The target was a type II toxin-antitoxin system RelE/ParE family toxin.

Target sequence: MAKITIKPQALSQFDEIVKSVIEFTGFETSGIRLQSDIFDKIEQIAFMPLSGRAREDGTRETFVRRYRIVYDYDRQADEVIILAIIHSSRLYPRL

Starting nanobody, numbered sequentially along the chain: DVQLQESGGGLVQAGGSLRLSCAASGSTISSYSIGWWRQAPGKEREFVARIIDGSTTLLADSVKGRFTISIDSAENTLALQMNRLKPEDTAVYYCFAIRRRLYWGQGTQVTVSS

The predicted pose of the binder on its target:
Amino acid sequence: MAKITIKPQALSQFDEIVKSVIEFTGFETSGIRLQSDIFDKIEQIAFMPLSGRAREDGTRETFVRRYRIVYDYDRQADEVIILAIIHSSRLYPRL
Amino acid sequence: DVQLQESGGGLVQAGGSLRLSCAASGSTISSYSIGWWRQAPGKEREFVARIIDGSTTLLADSVKGRFTISIDSAENTLALQMNRLKPEDTAVYYCFAIRRRLYWGQGTQVTVSS
């Protein structure tokens, strides 16, 4: 399995998404399920780093529910770098 | 890099209490997004508790009112206080931390007998 690095911005985006889902739905369970699904997807990326769709800028993307995970894979270090976790309708890198 | 070391697991009767600790070496634990997961034999991992932004806590519905998560800044440890334990809480409990990398501890066994 590849090592996983999560950029500070991606971690902040992840945390904001979880809190927003809880606030919108009124249920912590909804946020916890989404958190679990995103963690599971990140571990899938670590197991198969090339499974995401290649983007024109050389990064990769994959999806979980309505969210996009944008990442880079460093083959020499065998390291996945999570760059963004954003709603699938948002443009990357318009961070 | 950080290494995570869990402690405090063991055998306890139903209704009892345990306190798990997770020590981080090499870094200040409050600079991480940190929490606990658990896995019972033959089951998927289950989220237990997490601290967001160093202050906001999330707890799974199955443990709300019974478990408390906290950071001891002086000791640089994450703690999980588990009260009114049930046989269903029997699992290996894993500490996790996220900052630049996702780190997992090796786990500590909690067994709750009826």

All structures and outcomes below were computed, and none was confirmed by experiment.

## Design 1: R50Y+L59F

Both substitutions fell in the binder's CDR2 loop. R50 formed a salt bridge with target D15, hydrogen-bonded to target Q35 and lay against target F14, while L59 only grazed target E28 and I32. The pair was predicted to be damaging, so the starting nanobody remained the working design. The variant could not be placed reliably, possibly because tyrosine lacked the charge to pair with D15.

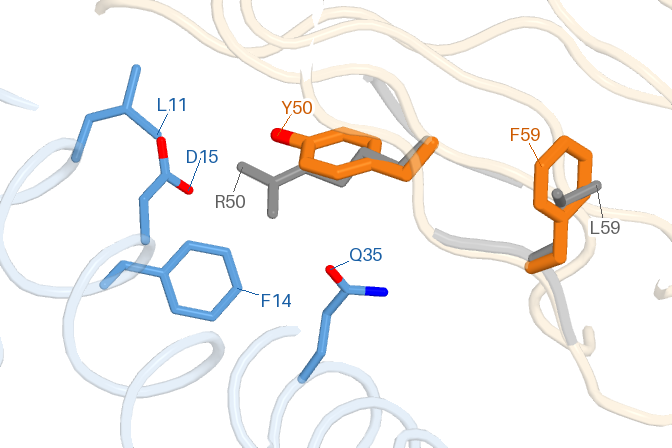
R50Y+L59F overlaid on the earlier pose near target L11, F14, D15 and Q35, with old side chains gray, new ones orange and target residues blue. These views use one predicted model apiece and draw its polar contacts as dashes; only those that persist from model to model count as bonds in the text.

## Design 2: L59V

Binder L59, at the fringe of target E28 and I32, was shortened to valine. The substitution was predicted to be tolerated, but was not kept. Valine made the same glancing contacts, suggesting that this side chain contributed little.

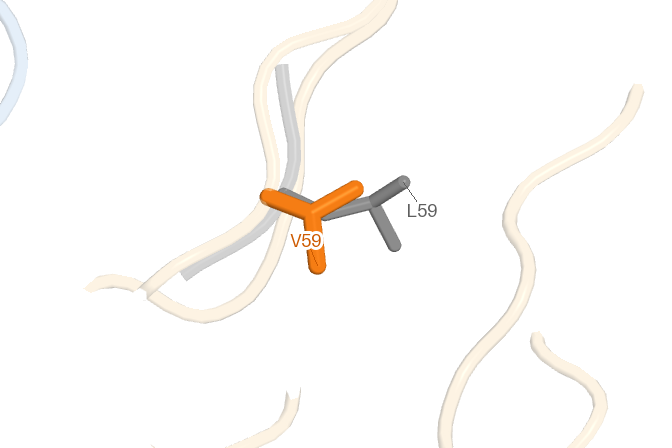
L59V, with no target residue near enough to draw.

## Design 3: R50Q

Glutamine replaced binder R50, the partner of target D15 and Q35. The result was a predicted loss. No dependable pose emerged, but glutamine is shorter and neutral, so hydrogen bonding alone probably could not replace arginine's reach and charge.

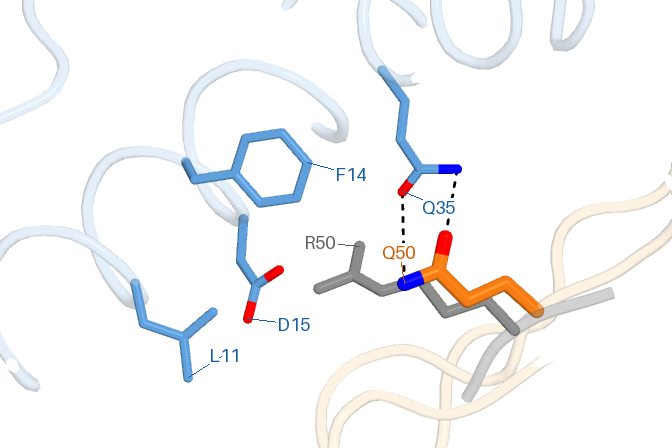
R50Q near target L11, F14, D15 and Q35.

## Design 4: L58Y

In CDR2, L58 rested against target I22 before becoming tyrosine. This was predicted to be damaging. The new contacts were uncertain, though a larger, rigid ring may have fitted poorly against the target's helices.

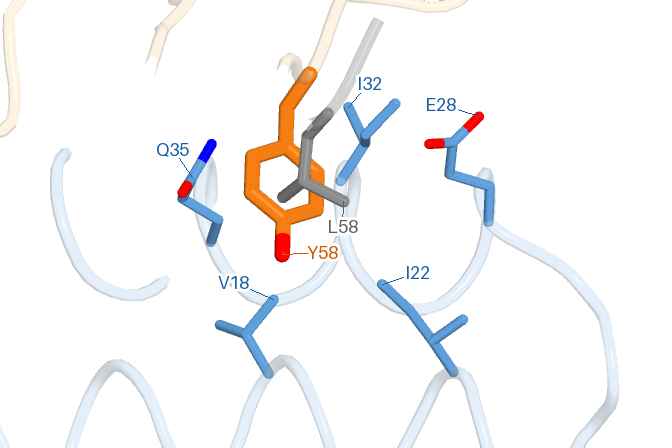
L58Y among target V18, I22, E28, I32 and Q35.

## Design 5: L59Y+L102F

Two binder leucines became aromatic: the peripheral L59, and L102 in CDR3, which met target I4 through both its side chain and a backbone hydrogen bond. The prediction was essentially unchanged, and neither substitution was kept. F102 reached target I4, I6 and F39, but the backbone bond disappeared, as did other contacts, including binder R45's salt bridge to target E43. These changes may have offset each other.

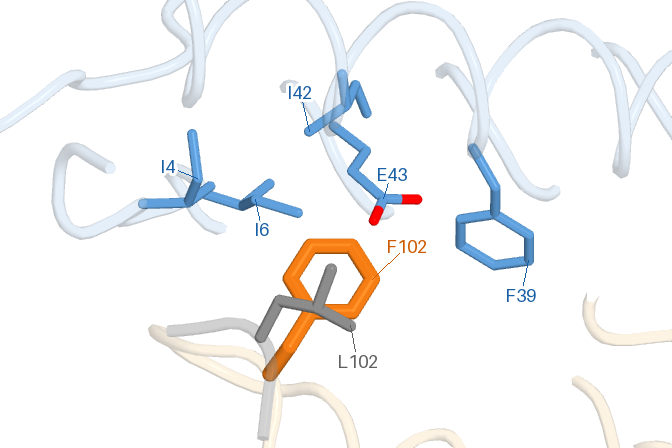
L102F near target I4, I6, F39, I42 and E43.

## Design 6: L59H

Histidine took the place of binder L59, on the outskirts of target E28 and I32. It was predicted to be tolerated, leaving the working design as it was. Contact remained marginal, which probably explained why a more polar residue mattered so little.

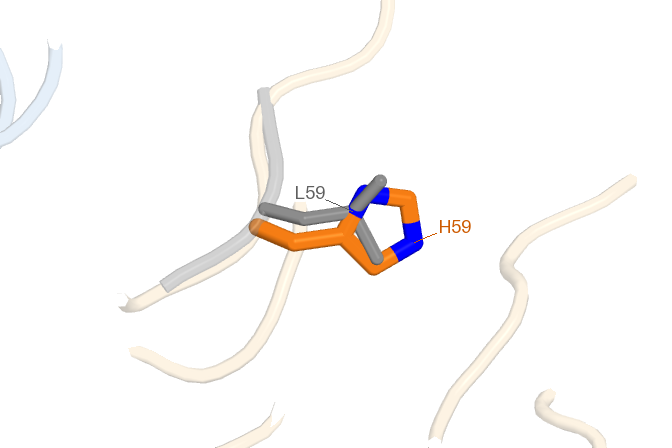
L59H, with no target residue close enough to show.

## Design 7: R50G+D53E

This design removed the binder side chain that paired with target D15. It also lengthened D53 in CDR2, which formed a salt bridge with target K19 but sat near the like-charged D15. A predicted loss followed, with no trustworthy placement. Losing arginine was a plausible cause, and the effect of D53E could not be separated.

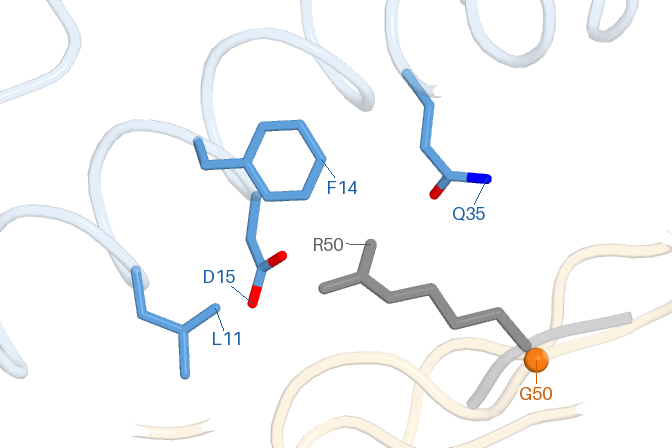
R50G overlaid on the earlier pose near target L11, F14, D15 and Q35.

## Design 8: R50M+I98V

Methionine replaced the salt-bridging binder R50, and valine replaced I98, a CDR3 residue nestled against target I6, L11 and F39. Together they were predicted to be damaging. The binding geometry was unresolved. Methionine offered length without charge, and valine may have underfilled the hydrophobic patch, so either could have contributed.

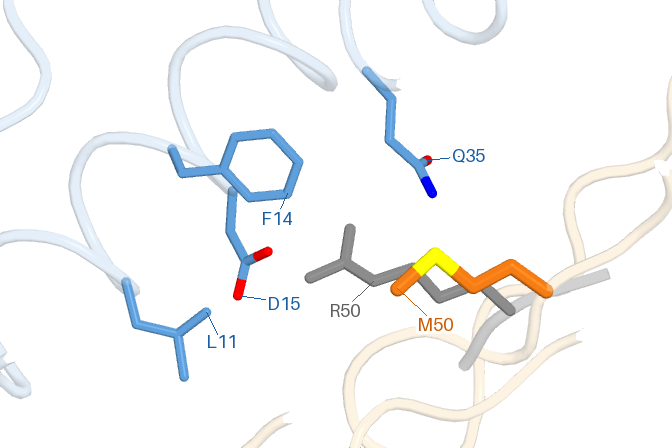
R50M beside target L11, F14, D15 and Q35.

## Design 9: L58G+L102F

Binder L58, which contacted target I22, became glycine, while L102, on target I4, became phenylalanine. The combination gave a predicted loss and no reliable pose. Glycine may have removed useful packing or loosened CDR2, although L102F could have shared the blame.

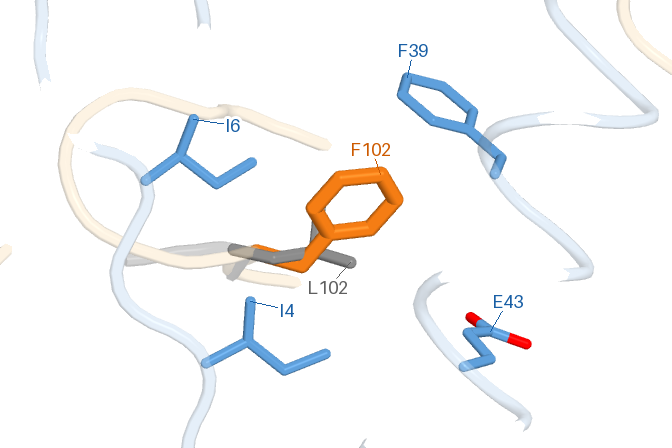
L102F overlaid on the earlier pose near target I4, I6, F39 and E43.

## Design 10: R100G

In CDR3, R100 held target I6 through a hydrogen bond between their backbones. Replacing it with glycine brought a predicted gain, and this became the working design. The bond survived, as it needed no side chain, while binder R101 stopped packing against target I4 and T5. Glycine may have eased the loop's fit along the target strand, but the contacts gave no clear explanation.

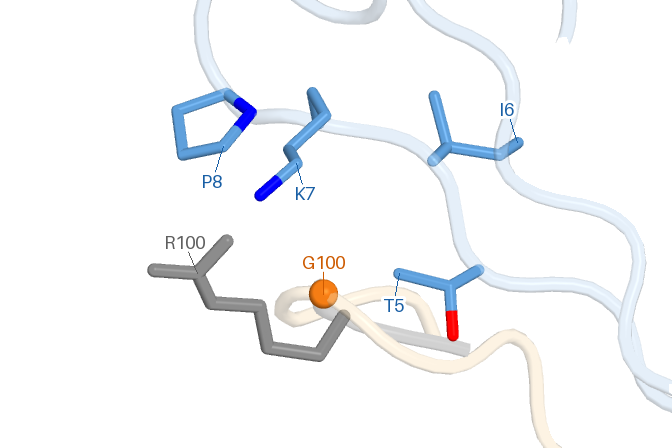
R100G alongside target T5, I6, K7 and P8.

## Design 11: R50A+L58T

Two CDR2 side chains were shortened. R50 still bonded to target D15 and Q35, whereas L58 now only skimmed target V18, I22, E28 and Q35. The predicted loss was large, and the binder's position became uncertain. Alanine could supply neither of arginine's polar interactions, and threonine may have added to the cost by offering less hydrophobic surface.

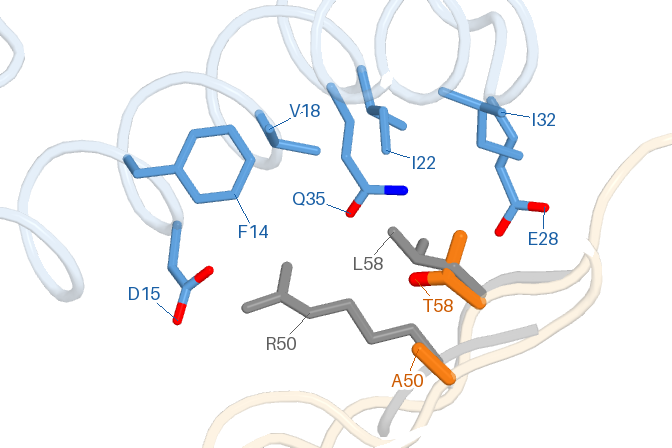
R50A+L58T overlaid on the earlier pose near target D15, V18, I22, E28 and Q35.

## Design 12: I52D+G100E

Acidic residues replaced I52 in CDR2, which lay against target D15, and G100, the backbone partner of target I6. This was predicted to be severely damaging. No reliable contacts could be read from the variant. Repulsion between binder D52 and target D15 was a reasonable suspect, as was the loss of glycine's flexibility.

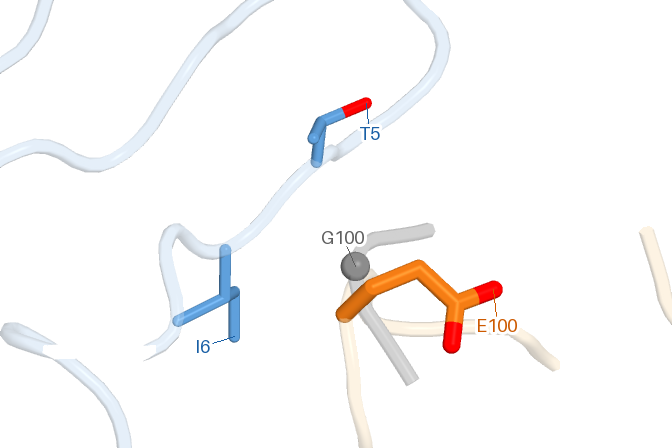
G100E next to target T5 and I6.

## Design 13: S33V+R101Q

In CDR1, S33 lightly brushed target L11, while R101 in CDR3 contacted target K3 and formed a salt bridge with target E79. Changing them to valine and glutamine produced a predicted loss. V33 settled against L11 and Q101 against target T5, but the salt bridge was gone. The added packing apparently did not compensate, though neither substitution was tested alone.

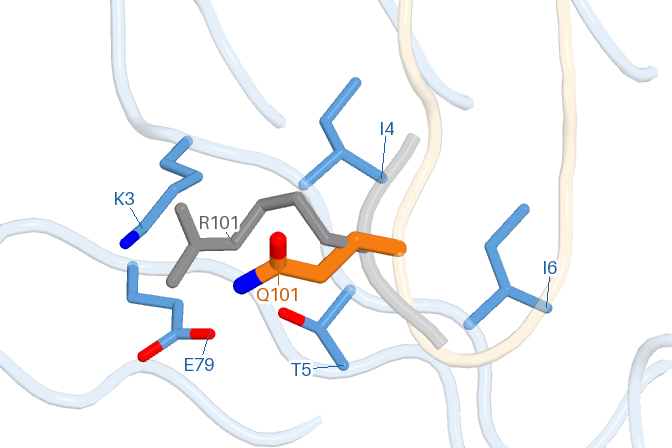
R101Q near target K3, I4, T5, I6 and E79.

## Design 14: F96Y+R101P

Within CDR3, F96, which leaned on target F39, acquired a hydroxyl group, and proline replaced R101 beside target K3 and E79. The pair was predicted to be advantageous and joined R100G in the working design. Y96 stayed on F39, P101 only grazed target I4 and T5, and binder S33 and L58 gained packing with target L11 and E28, respectively. Salt bridges to target E79 and D40 were lost, so neither appeared essential. Proline may have stiffened the loop favorably, but tyrosine could equally have been responsible.

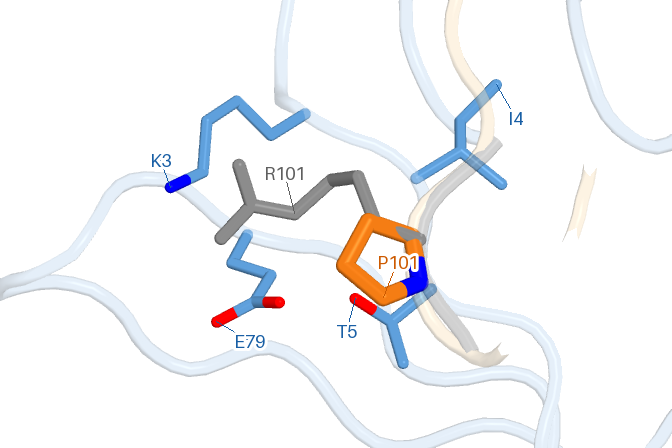
R101P near target K3, I4, T5 and E79.

## Design 15: I98A+L102V

Two hydrophobic CDR3 residues were trimmed: I98, which touched target I6 and L11, and L102, which lay on target I4 and bonded to its backbone. A large predicted loss resulted. The complex could not be modelled with confidence, perhaps because the smaller side chains no longer anchored the loop on this nonpolar surface.

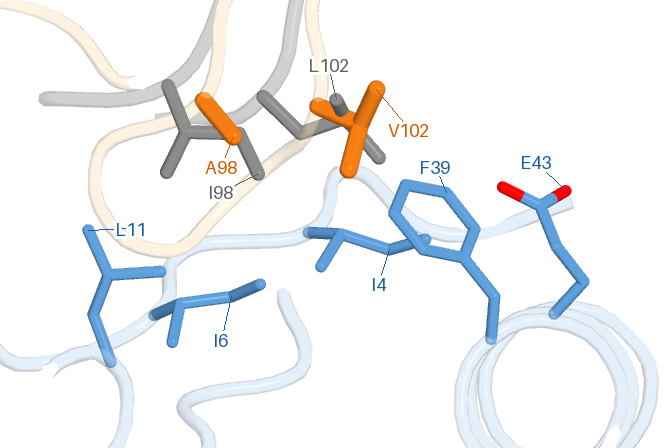
I98A+L102V overlaid on the earlier pose near target I4, I6, L11, F39 and E43.

## Design 16: Y96E

Glutamate replaced binder Y96, whose ring sat against target F39. The substitution was predicted to be damaging. E96 still touched F39, but a charged carboxylate was probably a poorer neighbor for that nonpolar ring than phenylalanine or tyrosine had been.

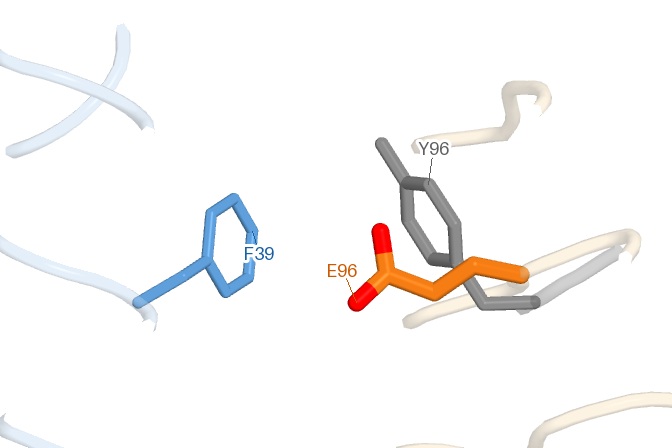
Y96E beside target F39.

## Design 17: I52L+L59V

Binder I52, in contact with target D15 and K19, became leucine, and the peripheral L59 became valine. This yielded a predicted gain, and both entered the working design. L52 retained only the K19 contact, V59 remained marginal, and binder D53 no longer sat close to the like-charged D15. Since L59V alone had been neutral in the starting nanobody, I52L was the likelier contributor, perhaps by easing that repulsion, though it was never tested alone.

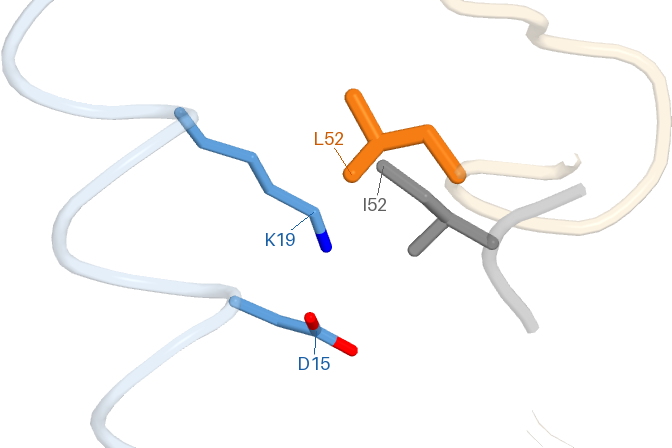
I52L beside target D15 and K19.

## Design 18: L102F

Binder L102, still packed against and backbone-bonded to target I4, was changed to phenylalanine on its own. The predicted loss was large, and the substitution was dropped. F102 kept both interactions and added contacts with target I6 and F39, so the contacts did not explain the result. The ring had been tolerated alongside L59Y in design 5, suggesting that its effect depended on the surrounding sequence.

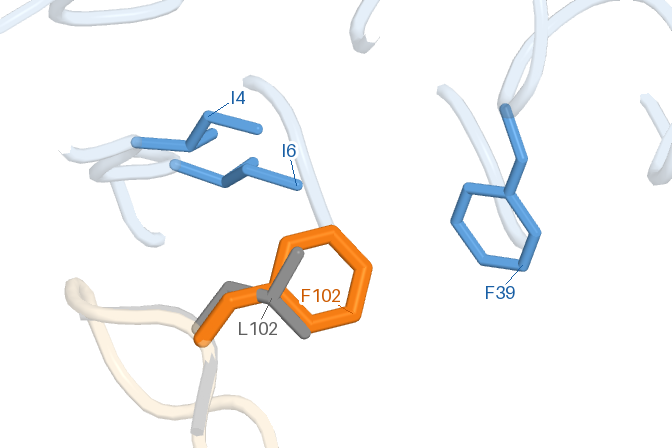
L102F against target I4, I6 and F39.

## What the predictions favored

The best design carried I52L+L59V+F96Y+R100G+R101P, a large predicted gain over the starting nanobody, and its interface was modelled with confidence.

Its sequence: DVQLQESGGGLVQAGGSLRLSCAASGSTISSYSIGWWRQAPGKEREFVARILDGSTTLVADSVKGRFTISIDSAENTLALQMNRLKPEDTAVYYCYAIRGPLYWGQGTQVTVSS

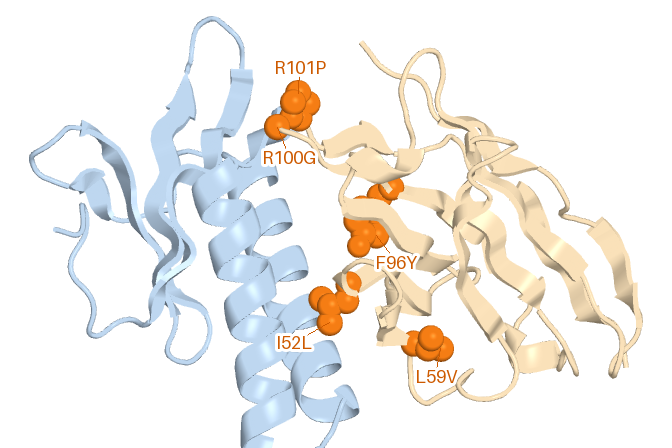
The whole complex, with the target pale blue, the binder pale orange and side chains that differ from the start as orange spheres.

Against the target's helices, the predictions favored arginine at binder position 50, pairing with target D15 and Q35. Every design that replaced it fared worse. Nearby, the best design placed L52 and the acidic D53 against target K19, and L58 against target E28 and I32, while position 59 accepted varied side chains. Framework residues, never varied, also took part: aromatic W37, F47 and W104 covered the target surface around I32 and F39, and R45 and K64 formed salt bridges with target E43 and E28, respectively.

In CDR3, the predictions favored an aromatic residue at 96 against target F39, isoleucine at 98 against target I6 and L11, and leucine at 102 against target I4. Glycine at 100, with proline accommodated at 101, suited a loop that hydrogen-bonded to the target strand through its backbone.

The predictions argued against a carboxylate at binder position 96, tyrosine at 58 and, in the remodelled loop, phenylalanine at 102. On the less direct evidence of paired substitutions, they also disfavored acidic residues at 52 and 100 and smaller side chains at 58, 98 and 102.